# Design review: a minibinder against a bacterial helix-turn-helix transcriptional regulator

Target sequence: MNLAKLRGVLAEKGITQRELAKKLGLTTKSVNAKLNGRCKISVDEAASMSKILELKEPSRIFFD

Starting binder sequence: SEAEVDKELKKLVKKARKEILAAALKSDKTAQKVVDKYKKLAKELVKKYLGDDQKKKKKAYFRLIDLILDGIKKAAIKAAAAQ

Predicted structure:
């Protein structure tokens, strides 16, 4: 899993962790932990992030 | 288990990327045939390791598999066009 690339997409799109948390139905604290590798990103969350962020190649982040 | 699924999917996706790129150099139709092949293989792999009591988890894997392989095809077609 490439968390640096995922954080890079957020920065590129100007999406805050708070905004991502709202769209995922998660707390900002939970999203922060996931993006920093302190908590696992579930397969449901990976699919939702891929759609929300319009990832062109989700495999480069989730199955790198 | 999920750990086994993730390990085997990682291998399958790596192989799929290579084959889809090669197919895309021939045509979009050839690339789609390879995508459909790998979608089936990946979903069967998920079913192998996850039981009937994990229906929601399997569905999430199926959605992610579709997004991944469709994304690989789009990237491969773009790369083939730029050759």
């Amino acid at each position: 899993m490439n968390l640096a690339k995922l954080r890079g997409v957020l920065a590129e799109k100007g999406i805050t962790q708070r905004e991502l948390a709202k769209k995922l139905g998660l707390t900002t604290k939970s999203v922060n932990a996931k993006l920093n590798g302190r908590c696992k990103i579930s397969v449901d969350e990976a699919a939702s992030m891929s759609k929300i962020l319009e990832l062109k190649e989700p495999s480069r982040i989730f199955f790198d | 288990s999920e750990a086994e699924v993730d390990k085997e999917l990682k291998k399958l996706v790596k192989k799929a990327r290579k084959e889809i790129l090669a197919a895309a150099l021939k045509s979009d139709k050839t690339a789609q045939k390879v995508v459909d092949k790998y979608k089936k293989l990946a979903k069967e792999l998920v079913k192998k390791y996850l039981g009937d009591d994990q229906k929601k988890k399997k569905k999430a894997y199926f959605r992610l598999i579709d997004l991944i392989l469709d994304g690989i095809k789009k990237a491969a077609i773009k790369a083939a066009a730029a050759q």

The site on the regulator comprises a helical face running from Val43 to Lys51 and a stretch from Glu57 to Phe63. The 83-residue binder lays helix 3 across both, while its helix 1 meets target Glu57, Ser59, Arg60 and Phe63. All structures and effects on binding described here are computed predictions, with no laboratory measurement behind them.

Each design makes one substitution in the reference, the best binder up to that point, and is compared with it.

## Around target Phe63

Modeling suggests that with Asp6→Glu the binder retains about the same affinity. Asp6, on helix 1, rests against target Phe63, whereas glutamate finds no lasting partner. Binder Lys10 now meets that ring, which may compensate. The reference keeps Asp6.

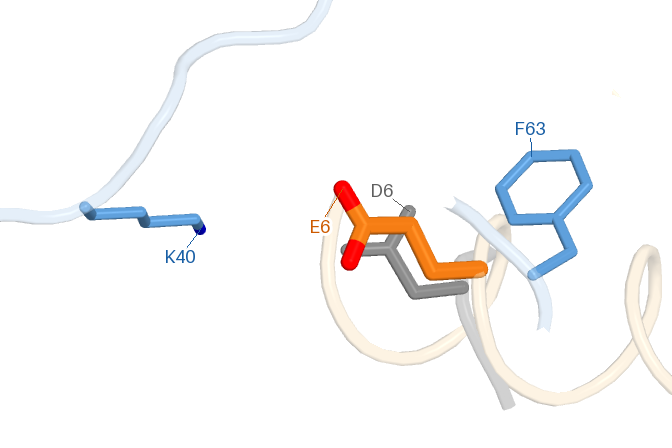
Asp6→Glu, with the old side chain in gray, the new one in orange, and target Lys40 and Phe63 in blue. Each close-up shows one of several predicted models, with close polar atoms joined by dashes; the description keeps to bonds found in a majority of the models.

With Ile68→Thr, the predicted affinity falls. From helix 3, isoleucine spans target Pro58, Ser59 and Phe63, but threonine reaches only Ser59. Binder Asp6 also loses target Phe63, and binder Leu64 loses target Ala47. A smaller, polar side chain probably covers this largely nonpolar patch poorly, and Ile68 stays.

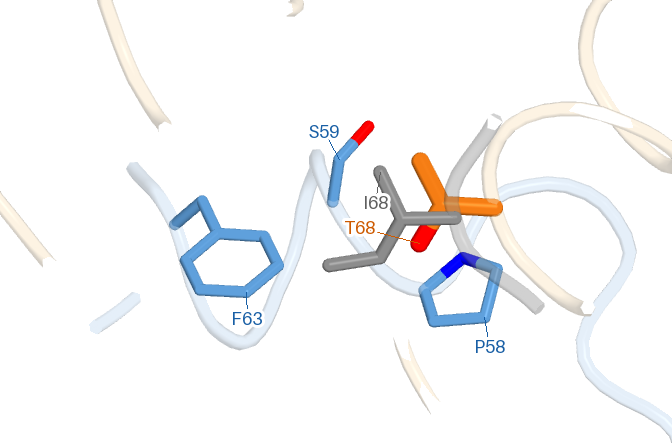
Ile68→Thr beside target Pro58, Ser59 and Phe63.

## The face bearing target Ala47 and Lys51

The Leu67→Ile variant shows better predicted binding and becomes the reference. Leucine at this helix 3 position lies against target Lys51, and isoleucine adds target Ala47. Branching nearer the backbone may fit this face more closely, outweighing the loss of contact between binder Asp6 and target Phe63.

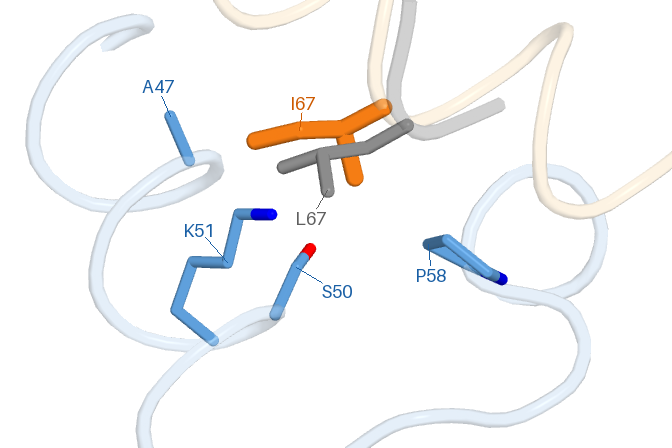
Leu67→Ile with target Ala47, Ser50, Lys51 and Pro58.

## Helix 1 at target Ser59 and Arg60

Computed affinity following Arg17→Ile turns out far lower. Arginine hydrogen-bonds to target Ser59 and lies along target Arg60 despite their shared positive charge. An isoleucine side chain cannot form that bond, a plausible cause, but the variant's placement on the target is too uncertain for its contacts to be read.

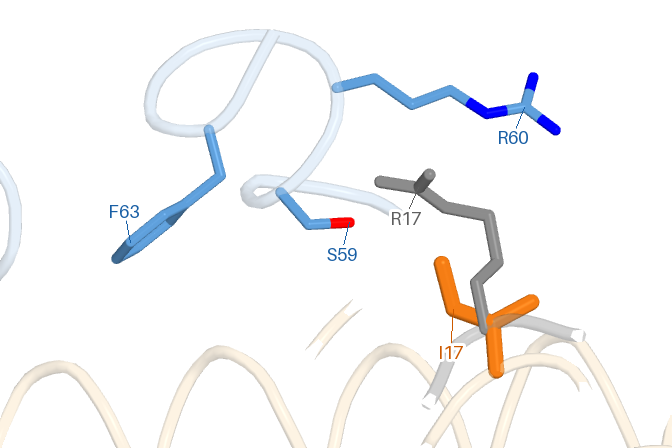
Arg17→Ile near target Ser59, Arg60 and Phe63.

Were the binder to take on Arg17→Lys, the expected result would be weaker binding. Lysine preserves the charge and the hydrogen bond to target Ser59, but gives up the contact with target Arg60. This suggests that arginine's broad, flat guanidinium group contributes packing as well. Arg17 remains.

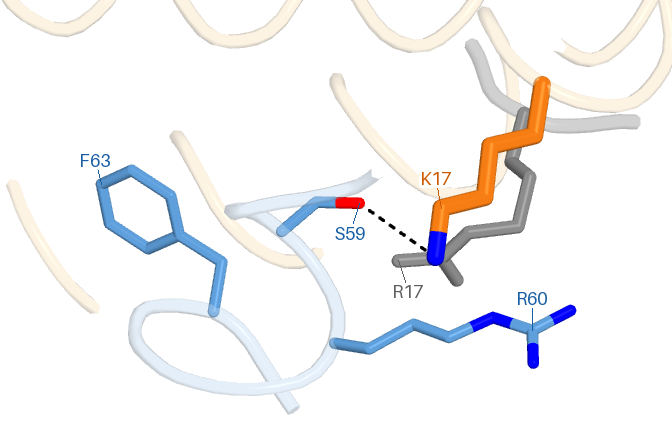
Arg17→Lys near target Ser59, Arg60 and Phe63.

## Along helix 3

Modeling suggests that Ile67→Thr costs the binder a great deal of affinity. Threonine touches target Pro58 in place of Ala47 and Lys51, and binder Arg63 also parts from target Ala47. Since threonine branches at the same carbon as isoleucine, the position appears to need nonpolar bulk as well as shape. Ile67 is kept.

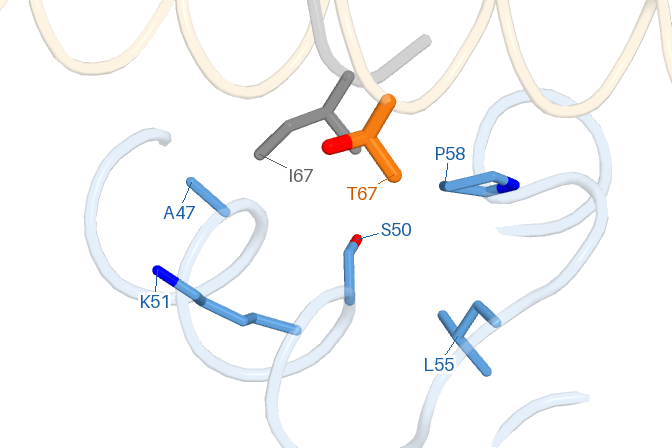
Ile67→Thr among target Ala47, Ser50, Lys51, Leu55 and Pro58.

With Ile72→Met, the modeled affinity stays about where it is. Isoleucine sits against target Ser59, which methionine only grazes, while binder Lys10 picks up target Asp64. These shifts may be minor or may cancel, and the substitution is not carried forward.

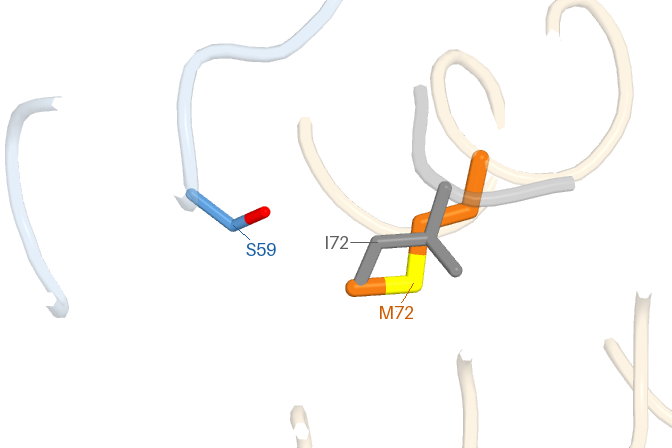
Ile72→Met beside target Ser59.

## The patch between target Pro58 and Phe63

The Val13→Phe variant is predicted to bind better and becomes the reference. Valine, on helix 1, contacts only target Phe63, while phenylalanine extends to target Ser59 too. Nearby, binder Asp6 regains target Phe63 and binder Lys10 meets target Asp64. The larger ring probably fills space that valine leaves open and gives Phe63 an aromatic partner.

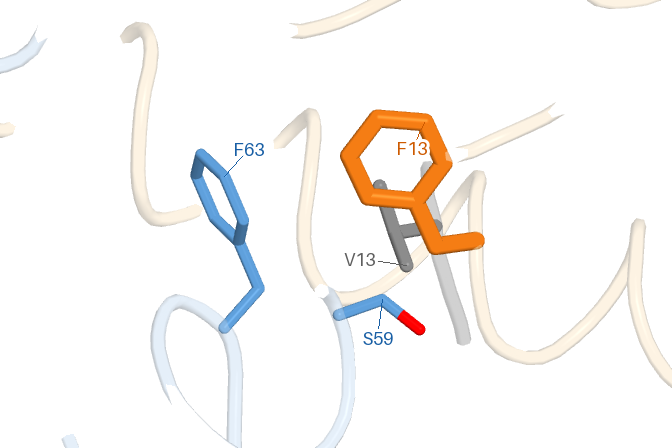
Val13→Phe with target Ser59 and Phe63.

Predicted affinity following Ile68→Tyr turns out much lower. Tyrosine keeps isoleucine's contacts with target Pro58, Ser59 and Phe63 and adds Phe62. Target Glu57 gains a salt bridge to binder Arg17 and a contact with binder Ile72, but loses binder Ala75. Meanwhile, binder Phe13 and Lys10 come away from target Ser59 and Asp64, respectively. The bulky, hydroxyl-bearing ring may crowd the patch and unseat its neighbors. Ile68 stays.

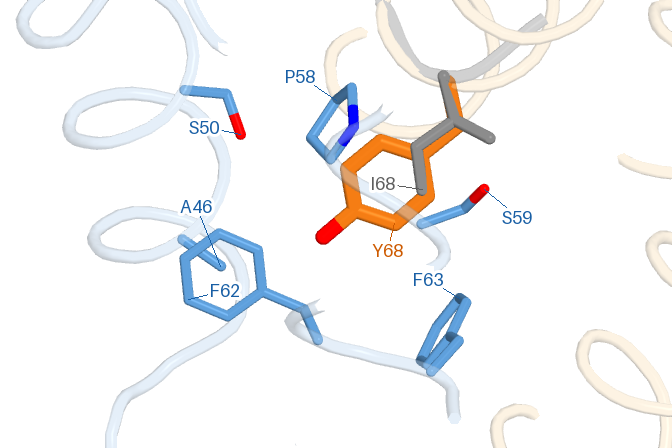
Ile68→Tyr among target Ala46, Ser50, Pro58, Ser59, Phe62 and Phe63.

## Helix 2 and the near end of helix 3

Were the binder to carry Lys47→Glu, essentially no change in binding would be expected. Neither side chain engages the target steadily from this helix 2 position, which likely explains why reversing the charge matters so little. The reference keeps Lys47.

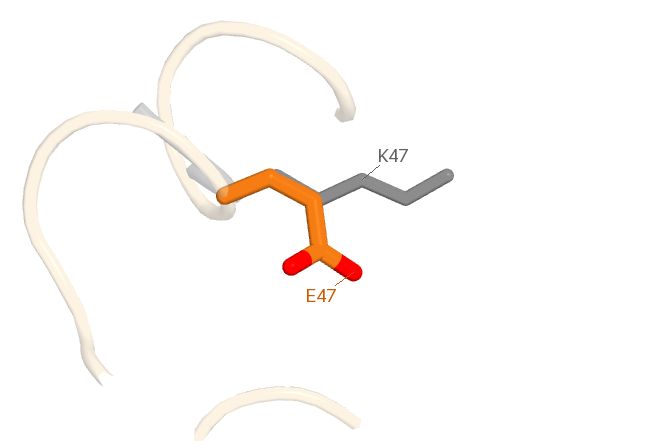
Lys47→Glu, with no target residue close enough to draw.

Modeling suggests that, upon Arg63→Ala, the binder loses affinity. Arg63 forms a salt bridge with target Asp44 in the starting design, though in the current reference its contact is with target Ala47. Alanine holds on to neither. Lost packing is the likely cause, perhaps along with weaker attraction to the acidic Asp44. Arg63 is retained.

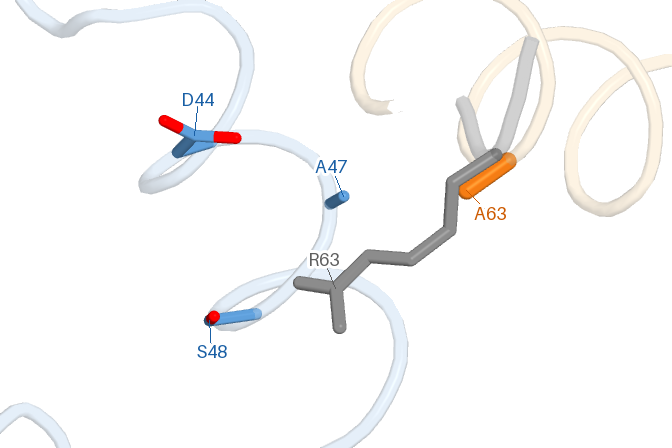
Arg63→Ala with target Asp44, Ala47 and Ser48.

## Helix 3 opposite target Lys56 to Ser59

With Ile72→Met, now alongside Phe13, the computed affinity holds roughly level. Both side chains merely brush target Ser59. A salt bridge appears between binder Arg17 and target Glu57 without evident benefit, and the reference is unchanged.

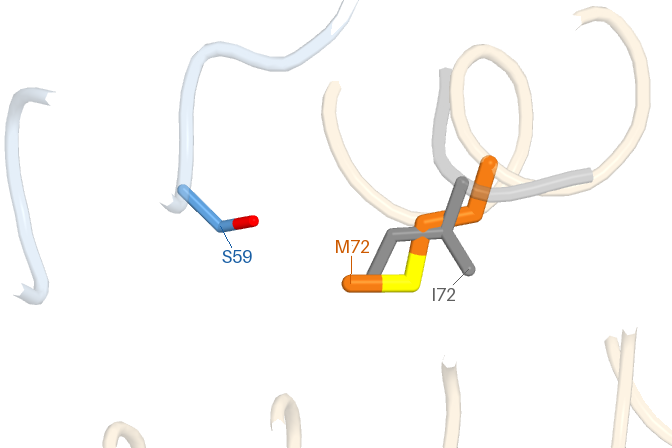
Ile72→Met next to target Ser59.

The Gly71→Ala variant shows better modeled binding and is carried forward as the reference. Glycine scarcely reaches target Lys56, whereas alanine settles against target Pro58, although binder Ala75 loses target Glu57. The added methyl group plausibly suits the nonpolar proline ring, and alanine's greater helix propensity may also steady helix 3.

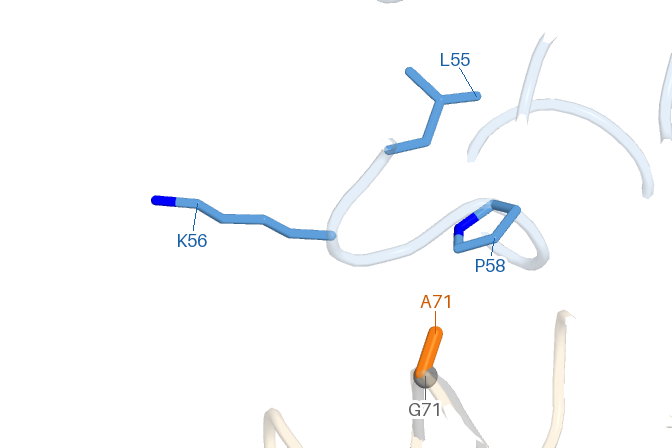
Gly71→Ala with target Leu55, Lys56 and Pro58.

Predicted affinity following Ile72→Met, this time next to Ala71, turns out about the same. Either residue makes only glancing contact with target Ser59, so methionine's extra reach seems to go unused. Ile72 stays.

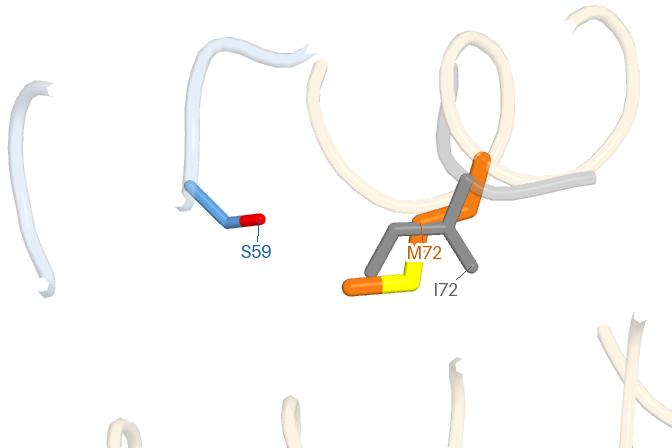
Ile72→Met shown with target Ser59.

## Helices 1 and 2

Were the Ala71 reference to take on Lys47→Glu, its predicted binding would be much the same. As before, neither lysine nor glutamate has a persistent partner on the target, and the substitution is left out.

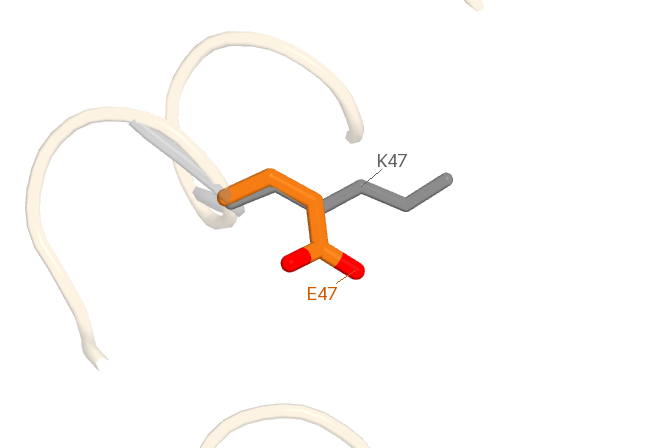
Lys47→Glu, with the target too distant to be drawn.

Modeling suggests that the binder keeps roughly its affinity upon Phe13→Tyr. Both rings lie against target Ser59 and Phe63, so the ring itself probably does the work while the hydroxyl is tolerated. The reference keeps Phe13.

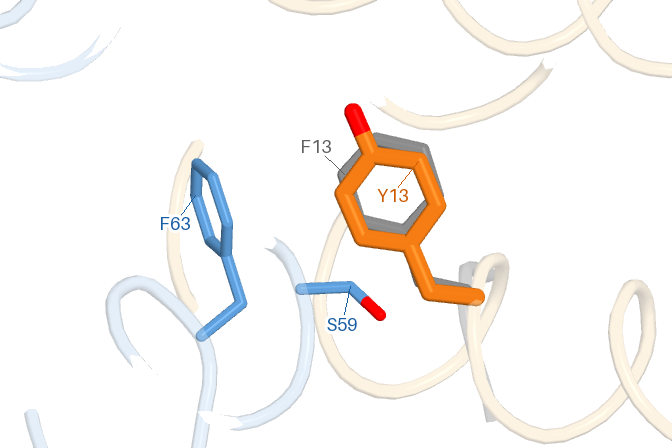
Phe13→Tyr beside target Ser59 and Phe63.

With Gln32→Glu, the expected affinity hardly moves. Neither the amide nor the acid makes stable contact with the target from helix 2, consistent with a position outside the interface. Gln32 remains.

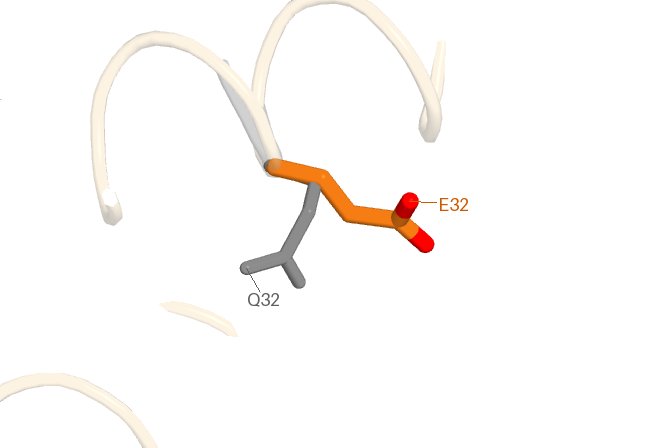
Gln32→Glu, with no target residue near enough to show.

## The interface as a whole

The best design overall combines Val13→Phe, Leu67→Ile and Gly71→Ala. It is predicted to bind far better than the starting binder, and its interface is modeled with confidence.

Final binder sequence: SEAEVDKELKKLFKKARKEILAAALKSDKTAQKVVDKYKKLAKELVKKYLGDDQKKKKKAYFRLIDIILDAIKKAAIKAAAAQ

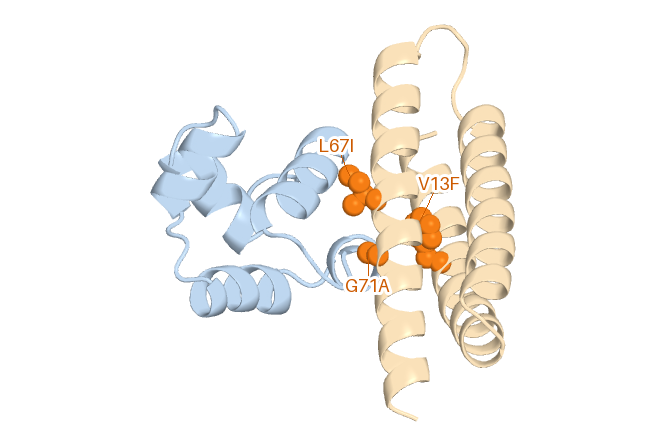
The final complex, with the target in pale blue, the binder in pale orange, and side chains that differ from the start as orange spheres.

The predictions favor closely fitted nonpolar side chains on binder helix 3: isoleucine at 67 against target Ala47 and Lys51, isoleucine at 68 over target Pro58, Ser59 and Phe63, and alanine at 71 on target Pro58. On helix 1 they favor an aromatic ring at 13, either phenylalanine or tyrosine, facing target Ser59 and Phe63. Arginine is preferred at binder position 17, by target Ser59 and Arg60, and at 63, by target Ala47. Binder Leu9, Ala60, Tyr61 and Leu64 add further packing, and binder Glu2 pairs with target Lys40, but no design varies these positions.

The substitutions to avoid, by the same predictions, are threonine at 67 or 68, tyrosine at 68, isoleucine or even lysine at 17, and alanine at 63. Those tried at binder positions 6, 32, 47 and 72 leave modeled binding about where it is.